Biochemist: The target is KdsC, the 3-deoxy-D-manno-octulosonate 8-phosphate phosphatase of a Betaproteobacteria bacterium. Its sequence is: MPARSDLSEAARRAKALRWMFFDVDGVMTDGSLYYDANGESMKRFSVLDGHGLKALKHAGIRIGILSGRSHPATAARARELGFDVVIQGAEHKGAAFDQVMADFSISAAECGHMGDDLPDLEIFSRVHFSATVPQAASAVLAAAHWVSQRAGGSGAVRDCCDFILQARQ

The starting binder is a nanobody: QVQLVESGGGLVQVGGSLRLSCVVSGSIDSNYIIGWYRQAPGKRREMVADINGDDYPFYAGSVKGRFTISRDNAKKTSYLQMNNVKPEDTGVYYCRLYNNGSYWGQGTQVTVSS

The predicted pose of the binder on its target:
């Protein structure tokens, strides 16, 4: 199974998208957890990703967050960027994804997901387009249709947005 | 808190036009998805069209090219312009607003007669 090297196939899949979902930790961030005595205190996001996400929205693609973790910084960043759906605290990412599809009467064939770790495989098995980052878990790298050149938290999401937009031209 | 009131339903001849309106009341920011779902007798509710806070519309394949969705932020109103209607467009049309959860209207009947 060619997991990530066939850019023509990845582009064909990206062209069909109406919805694109993103994990947060390790995708929108570099995966670092900034802890103090009270727990996770902040998250660090890339400004490069913000421009790409807004460009996706401008192209009529709905954008969503599907995260196993929950943090107010994610909610604040998602609000700032105008994410259409924000799901945090998802114990089972596949089930959470299925619920969003039902809520919006959308087909998995029109959805993509960018993730970096084993829980994201639940969504990869359902979506039409799967994307990951270079530092992802090896099983995720093997399963993804496309891998960003830039790392999570350092423009990986921007690479994905640019790829999707180029494929749709 | 947030309430949705639909209007504009009724009887329309095949090939004709009808405009549905949905007025939003209550306190909500402008970054929401608002749209229309319909339910024919004996069938499940299906999405017809929606439009997000950046005014980008999305349409079910069965209505694309015939229906147009829009929103007027000043009036807090969404419109569904239904042109060239077909018998299969008959059903109860529900307005839905999504913003960290869903709000639904009570529905308005559209009946397409031959």
């Amino acid at each position: 199974m060619p997991a990530r090297s066939d850019l023509s196939e990845a582009a064909r899949r990206a062209k069909a998208l109406r919805w694109m979902f993103f994990d947060v930790d390790g995708v929108m961030t570099d995966g670092s957890l900034y802890y103090d005595a009270n727990g996770e205190s902040m998250k660090r996001f890339s400004v490069l990703d913000g421009h790409g996400l807004k460009a996706l929205k401008h192209a009529g693609i709905r954008i969503g967050i599907l995260s196993g973790r929950s943090h107010p910084a994610t909610a604040a960043r998602a609000r700032e960027l105008g994410f259409d759906v924000v799901i945090q605290g998802a114990e089972h990412k596949g089930a959470a994804f299925d619920q969003v599809m039902a809520d919006f009467s959308i087909s998995a064939a029109e959805c993509g997901h960018m993730g970096d770790d084993l829980p994201d495989l639940e969504i990869f098995s359902r979506v039409h387009f799967s994307a990951t980052v270079p530092q992802a878990a090896s099983a995720v790298l093997a399963a993804a249709h496309w891998v960003s050149q830039r790392a999570g938290g350092s423009g990986a999401v921007r690479d994905c947005c640019d790829f999707i937009l180029q494929a749709r031209q | 808190q947030v309430q949705l009131v639909e209007s504009g339903g009724g009887l329309v001849q095949v090939g004709g036009s009808l405009r549905l309106s949905c007025v939003v009341s209550g306190s909500i920011d402008s970054n929401y998805i608002i749209g229309w779902y319909r339910q024919a007798p004996g069938k499940r509710r299906e999405m017809v069209a929606d439009i997000n806070g950046d005014d980008y519309p999305f349409y079910a394949g069965s209505v694309k090219g015939r229906f147009t969705i829009s929103r007027d932020n000043a009036k807090k109103t969404s419109y569904l312009q239904m042109n060239n209607v077909k018998p299969e467009d008959t059903g109860v049309y529900y307005c839905r607003l999504y913003n960290n959860g869903s709000y639904w209207g009570q529905g308005t009947q559209v009946t397409v007669s031959s």

Where does it sit?

Structural biologist: On a patch of helices, strands and loops that mixes charged and hydrophobic side chains. Every structure and binding outcome here is computed rather than measured. Numbering runs sequentially along each chain.

In the binder's CDR2, D50 and D54 form salt bridges with target R62 and K57, respectively. Binder I33 in CDR1 and R96 and Y98 in CDR3 gather around target F104.

Biochemist: How does the first round, D50W, fare?

Structural biologist: Predicted affinity falls sharply. The salt bridge to target R62 is gone, and the nanobody has no reliable placement. A bulky, neutral ring probably cannot replace that charge pairing.

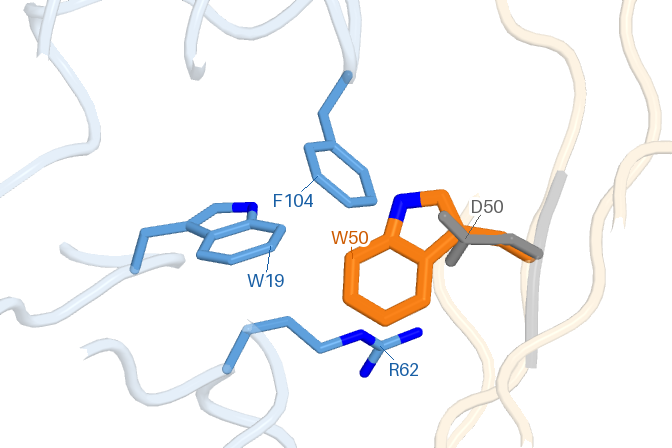
D50W overlaid on the earlier pose, with the old side chain gray, the new orange, and target W19, R62 and F104 blue. Here and below, any dashes link polar atoms that lie close in one sampled model; only those that persist from model to model count as bonds in the text.

Biochemist: What about I33S+Y98D?

Structural biologist: It ranks far worse. Binder I33 rests against target D84 and F104, and Y98 against V85 and F104, while the variant has no dependable pose. Lost hydrophobic cover is a plausible cause, though neither mutation is isolated.

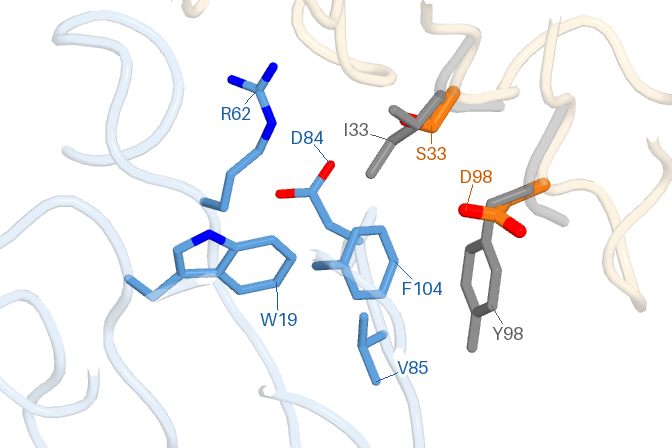
I33S+Y98D overlaid on the earlier pose, near target D84, V85 and F104.

Biochemist: And I33T+Y98L, at the same positions?

Structural biologist: That is a poorer predicted binder, again with uncertain placement. The drop is smaller, perhaps because these side chains retain more nonpolar surface for target F104.

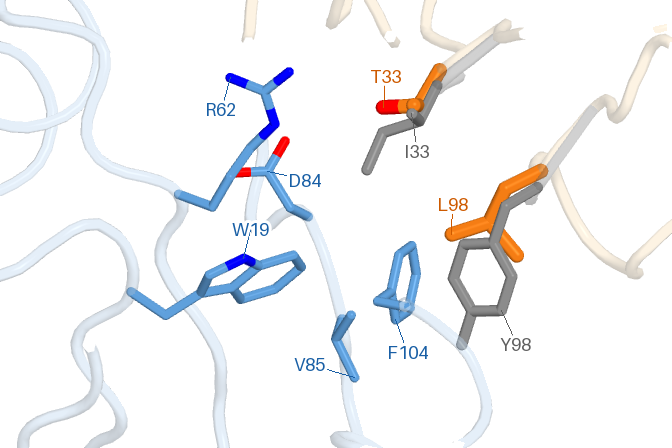
I33T+Y98L overlaid on the earlier pose, near target D84, V85 and F104.

Biochemist: What does Y56N do in CDR2?

Structural biologist: Predicted binding is greatly improved, making this the running best. The tyrosine lies along target K57, H58 and G60, hydrogen-bonding to H58. Asparagine keeps the G60 packing and a backbone hydrogen bond with target R62, and adds a bond to G60's backbone. A short amide may fit this loop better.

Elsewhere, binder N31 meets target G82 and framework M47 meets target S105, while binder I33 leaves D84.

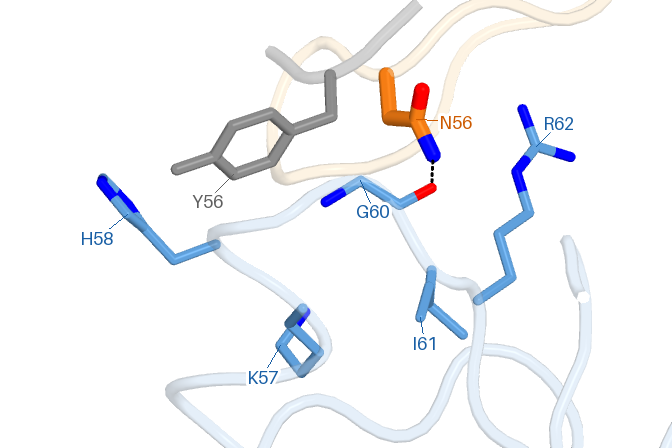
Y56N beside target K57, H58, G60 and R62.

Biochemist: With that carried forward, what about Y98N?

Structural biologist: It is predicted to destabilize the complex strongly, and no pose is convincing. This isolates position 98, suggesting that the ring's cover of target V85 and F104 matters.

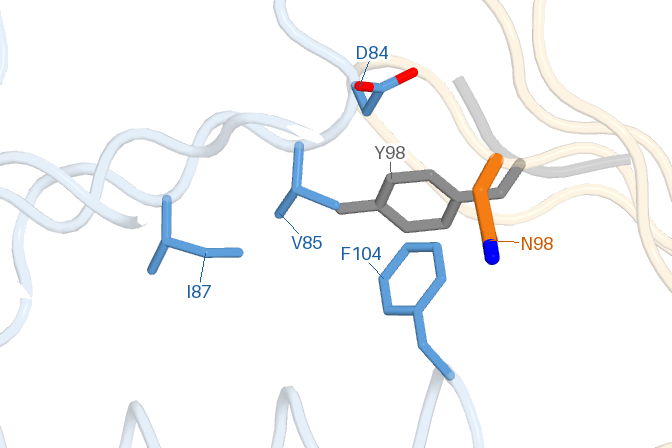
Y98N beside target V85 and F104.

Biochemist: How does I33N+D54G compare?

Structural biologist: It ranks far below the running best. It removes both the isoleucine against target F104 and the acid paired with target K57, and placement becomes unreliable. Either mutation could contribute.

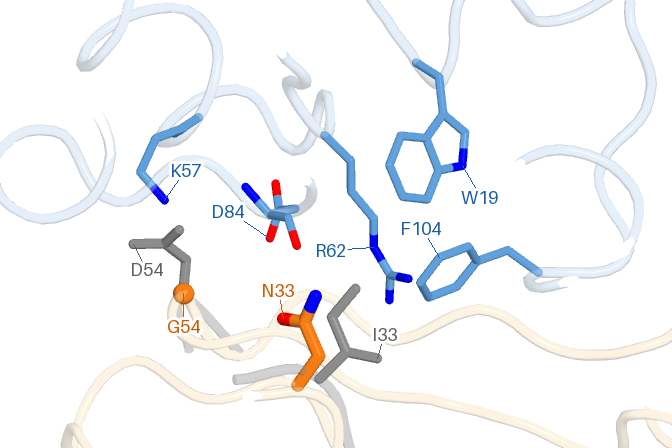
I33N+D54G overlaid on the earlier pose, near target K57 and F104.

Biochemist: And F58R, in CDR2?

Structural biologist: Predicted affinity rises, and this becomes the running best. Phenylalanine contacts target R18, W19 and R62. Arginine loses R18 but hydrogen-bonds to the backbone of target F104, which may outweigh sitting near the positive R62. Binder R96 also gains a salt bridge to target D103 and packing against F104, and binder I33 regains D84.

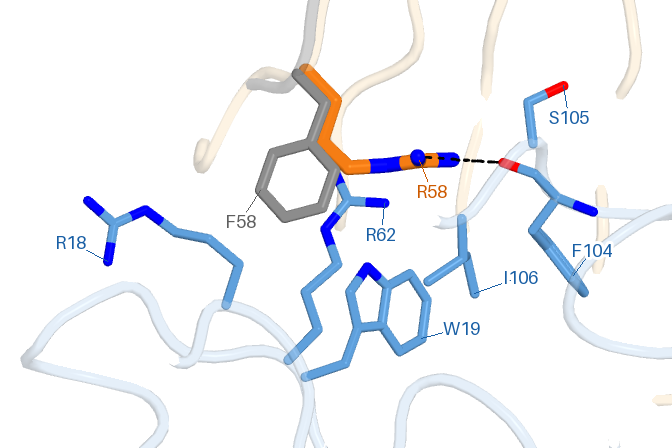
F58R among target R18, W19, R62 and F104.

Biochemist: What if R58E reverses that charge?

Structural biologist: Predicted binding is greatly reduced, with no trustworthy pose. An acid might seem suited to target R62, but glutamate cannot donate the hydrogen bond to F104's backbone, which may be part of the explanation.

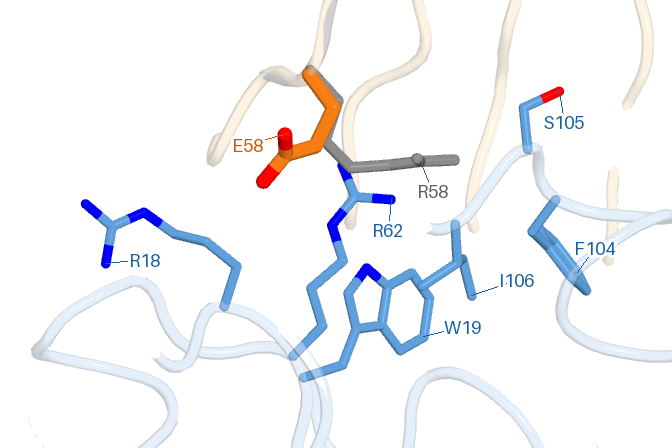
R58E overlaid on the earlier pose, near target R62 and F104.

Biochemist: What comes of D54Y+N56G?

Structural biologist: A much poorer predicted binder, with uncertain placement. The salt bridge to target K57 is removed, and glycine may loosen the binder backbone that bonds to target R62. Their effects cannot be separated.

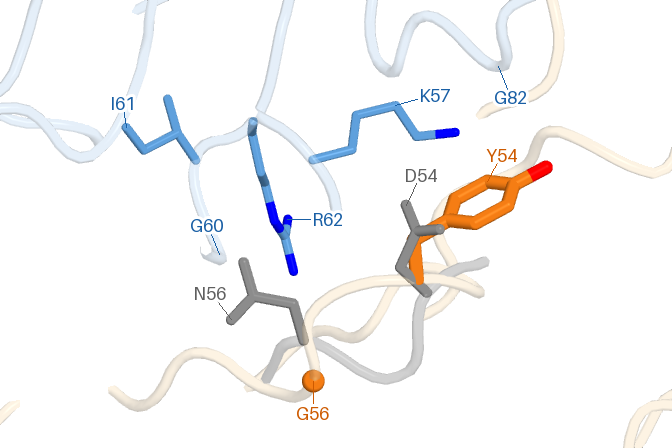
D54Y+N56G beside target K57, G60 and R62.

Biochemist: And I28V, in CDR1?

Structural biologist: Predicted binding is essentially unchanged. Neither side chain makes lasting contact with the target, and the running best keeps I28.

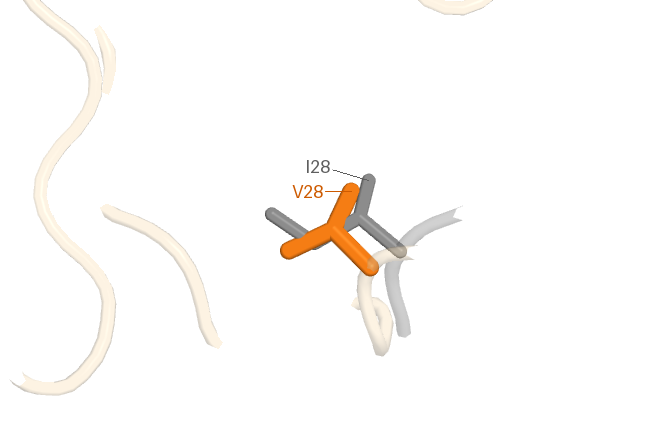
I28V, with no target residue close enough to draw.

Biochemist: What about P57L, in CDR2?

Structural biologist: It ranks about level and is not kept. Both residues only graze target R62. Binder N56 and R58 gain hydrogen bonds to target R62 and the S105 backbone, respectively, while binder D54 loses its packing against K57, with no clear net benefit.

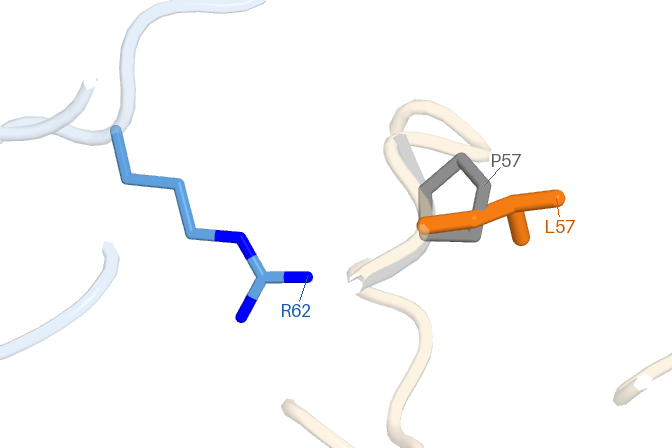
P57L beside target R62.

Biochemist: How does D54T do?

Structural biologist: Predicted affinity holds about steady, so D54 stays. Threonine only brushes target K57, so the salt bridge appears dispensable. Aspartate also sits near target D84, and relieving that repulsion may offset the loss.

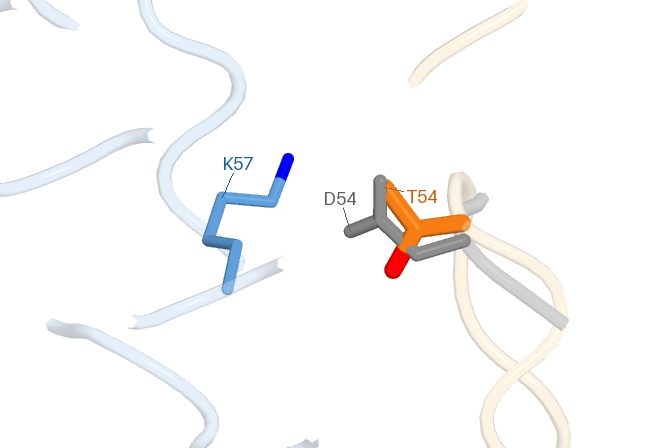
D54T beside target K57.

Biochemist: And the round with N31D+R96N?

Structural biologist: Predicted affinity falls steeply, and the pose becomes uncertain. Binder N31 in CDR1 touches target G82, while R96 lies against target F104 and holds D103 by both charge and a hydrogen bond to its backbone. A short, neutral asparagine probably cannot do the same, though N31D may contribute.

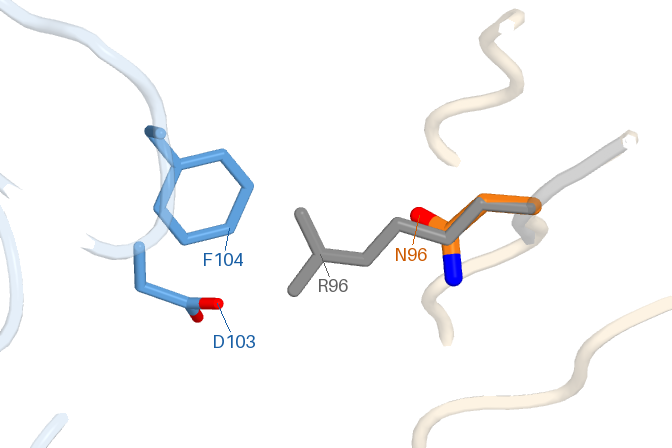
R96N overlaid on the earlier pose, near target D103 and F104.

Biochemist: What happens with D50P+N52I, in CDR2?

Structural biologist: The pair is predicted to destabilize the complex severely. Binder D50 pairs with target R62, while N52 leans on R62 and hydrogen-bonds to target D84. Neither replacement offers that polar chemistry, which may explain why no clear pose emerges.

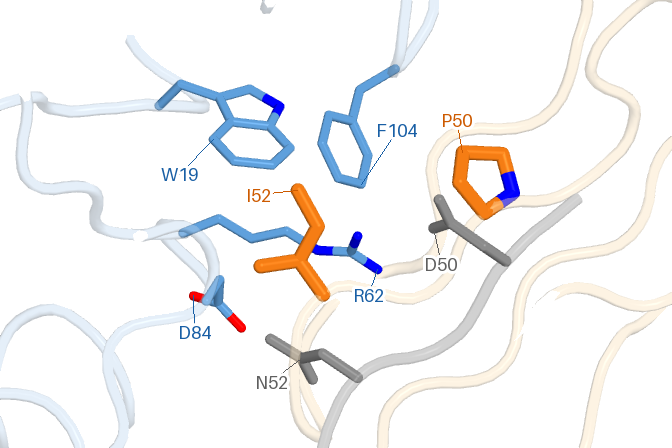
D50P+N52I overlaid on the earlier pose, near target R62 and D84.

Biochemist: And I51P+N52H?

Structural biologist: It ranks far worse and cannot be placed reliably. Binder I51 hardly reaches target R62, but proline could distort the binder's strand, and histidine could upset the bond to target D84.

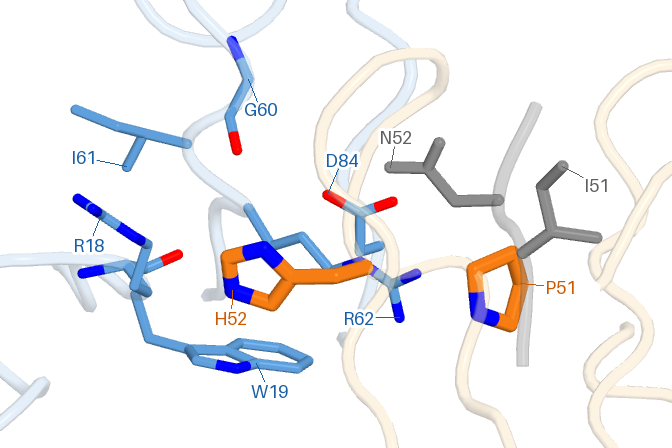
I51P+N52H overlaid on the earlier pose, near target R62 and D84.

Biochemist: What does R58L give?

Structural biologist: Predicted binding is reduced. Leucine contacts target R18, W19 and R62, as phenylalanine does, but lacks arginine's bond to the F104 backbone. That suggests the bond is worth more than nonpolar packing alone.

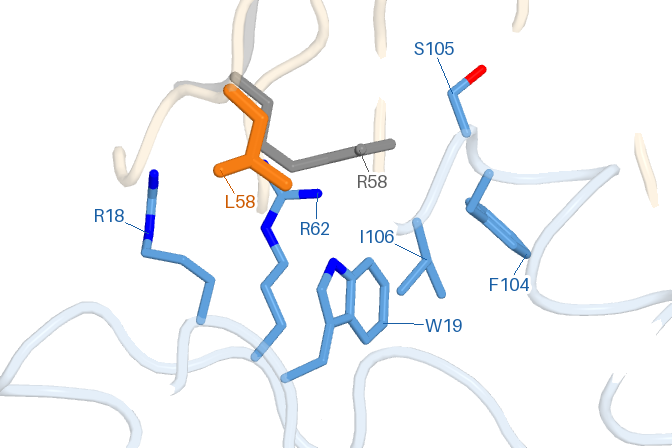
R58L among target R18, W19, R62 and F104.

Biochemist: How about I33L+N100D, in CDR1 and CDR3?

Structural biologist: It is a better predicted binder and becomes the running best. Position 33 shifts its contact from target D84 to F104, a more natural partner for a hydrophobic side chain. Position 100 only skims target V86 either way.

New hydrogen bonds link binder N56 to target R62, R58 to the S105 backbone and Y98 to the V86 backbone, while R58 leaves target W19. Neither mutation can take the credit alone.

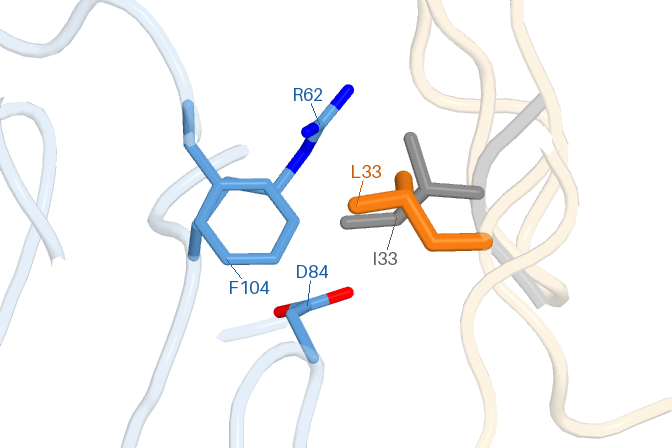
I33L beside target R62, D84 and F104.

Biochemist: Which design is best overall?

Structural biologist: The one carrying I33L+Y56N+F58R+N100D. It ranks far better than the start, and its interface is predicted with confidence. Its sequence is: QVQLVESGGGLVQVGGSLRLSCVVSGSIDSNYLIGWYRQAPGKRREMVADINGDDNPRYAGSVKGRFTISRDNAKKTSYLQMNNVKPEDTGVYYCRLYNDGSYWGQGTQVTVSS

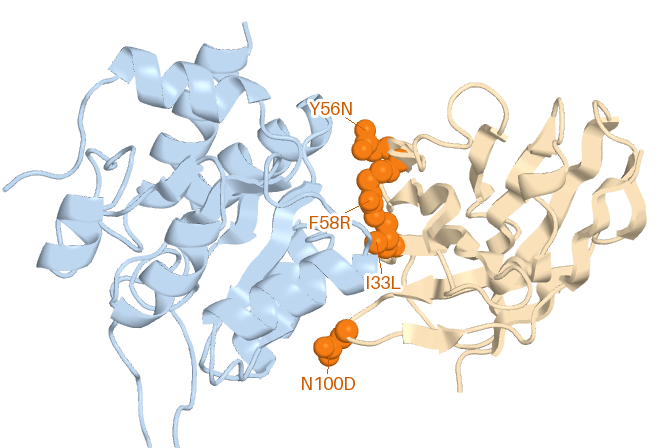
The final complex, with the target pale blue, the binder pale orange and side chains that differ from the start as orange spheres.

Biochemist: So what does this target want from a binder?

Structural biologist: The predictions favor hydrophobic cover for target F104 and V85, supplied by an aromatic residue at binder position 98 and an aliphatic one at 33. Around target R62, they favor an acid at 50, a small amide at 56, and an arginine at 58 that reaches the backbone of F104 and S105.

The best model also pairs binder R96 with target D103 and N52 with D84, although those positions change only alongside others. Binder D29 and N31 engage target R79, but their individual value is untested.

Positions 28, 54 and 57 tolerate the single mutations tried. The predictions argue against bulk in place of the acid at 50, small polar residues at 98, and glutamate or leucine at 58. Less certainly, because they come in pairs of mutations, they also disfavor polar residues at 33 and proline at 50 or 51.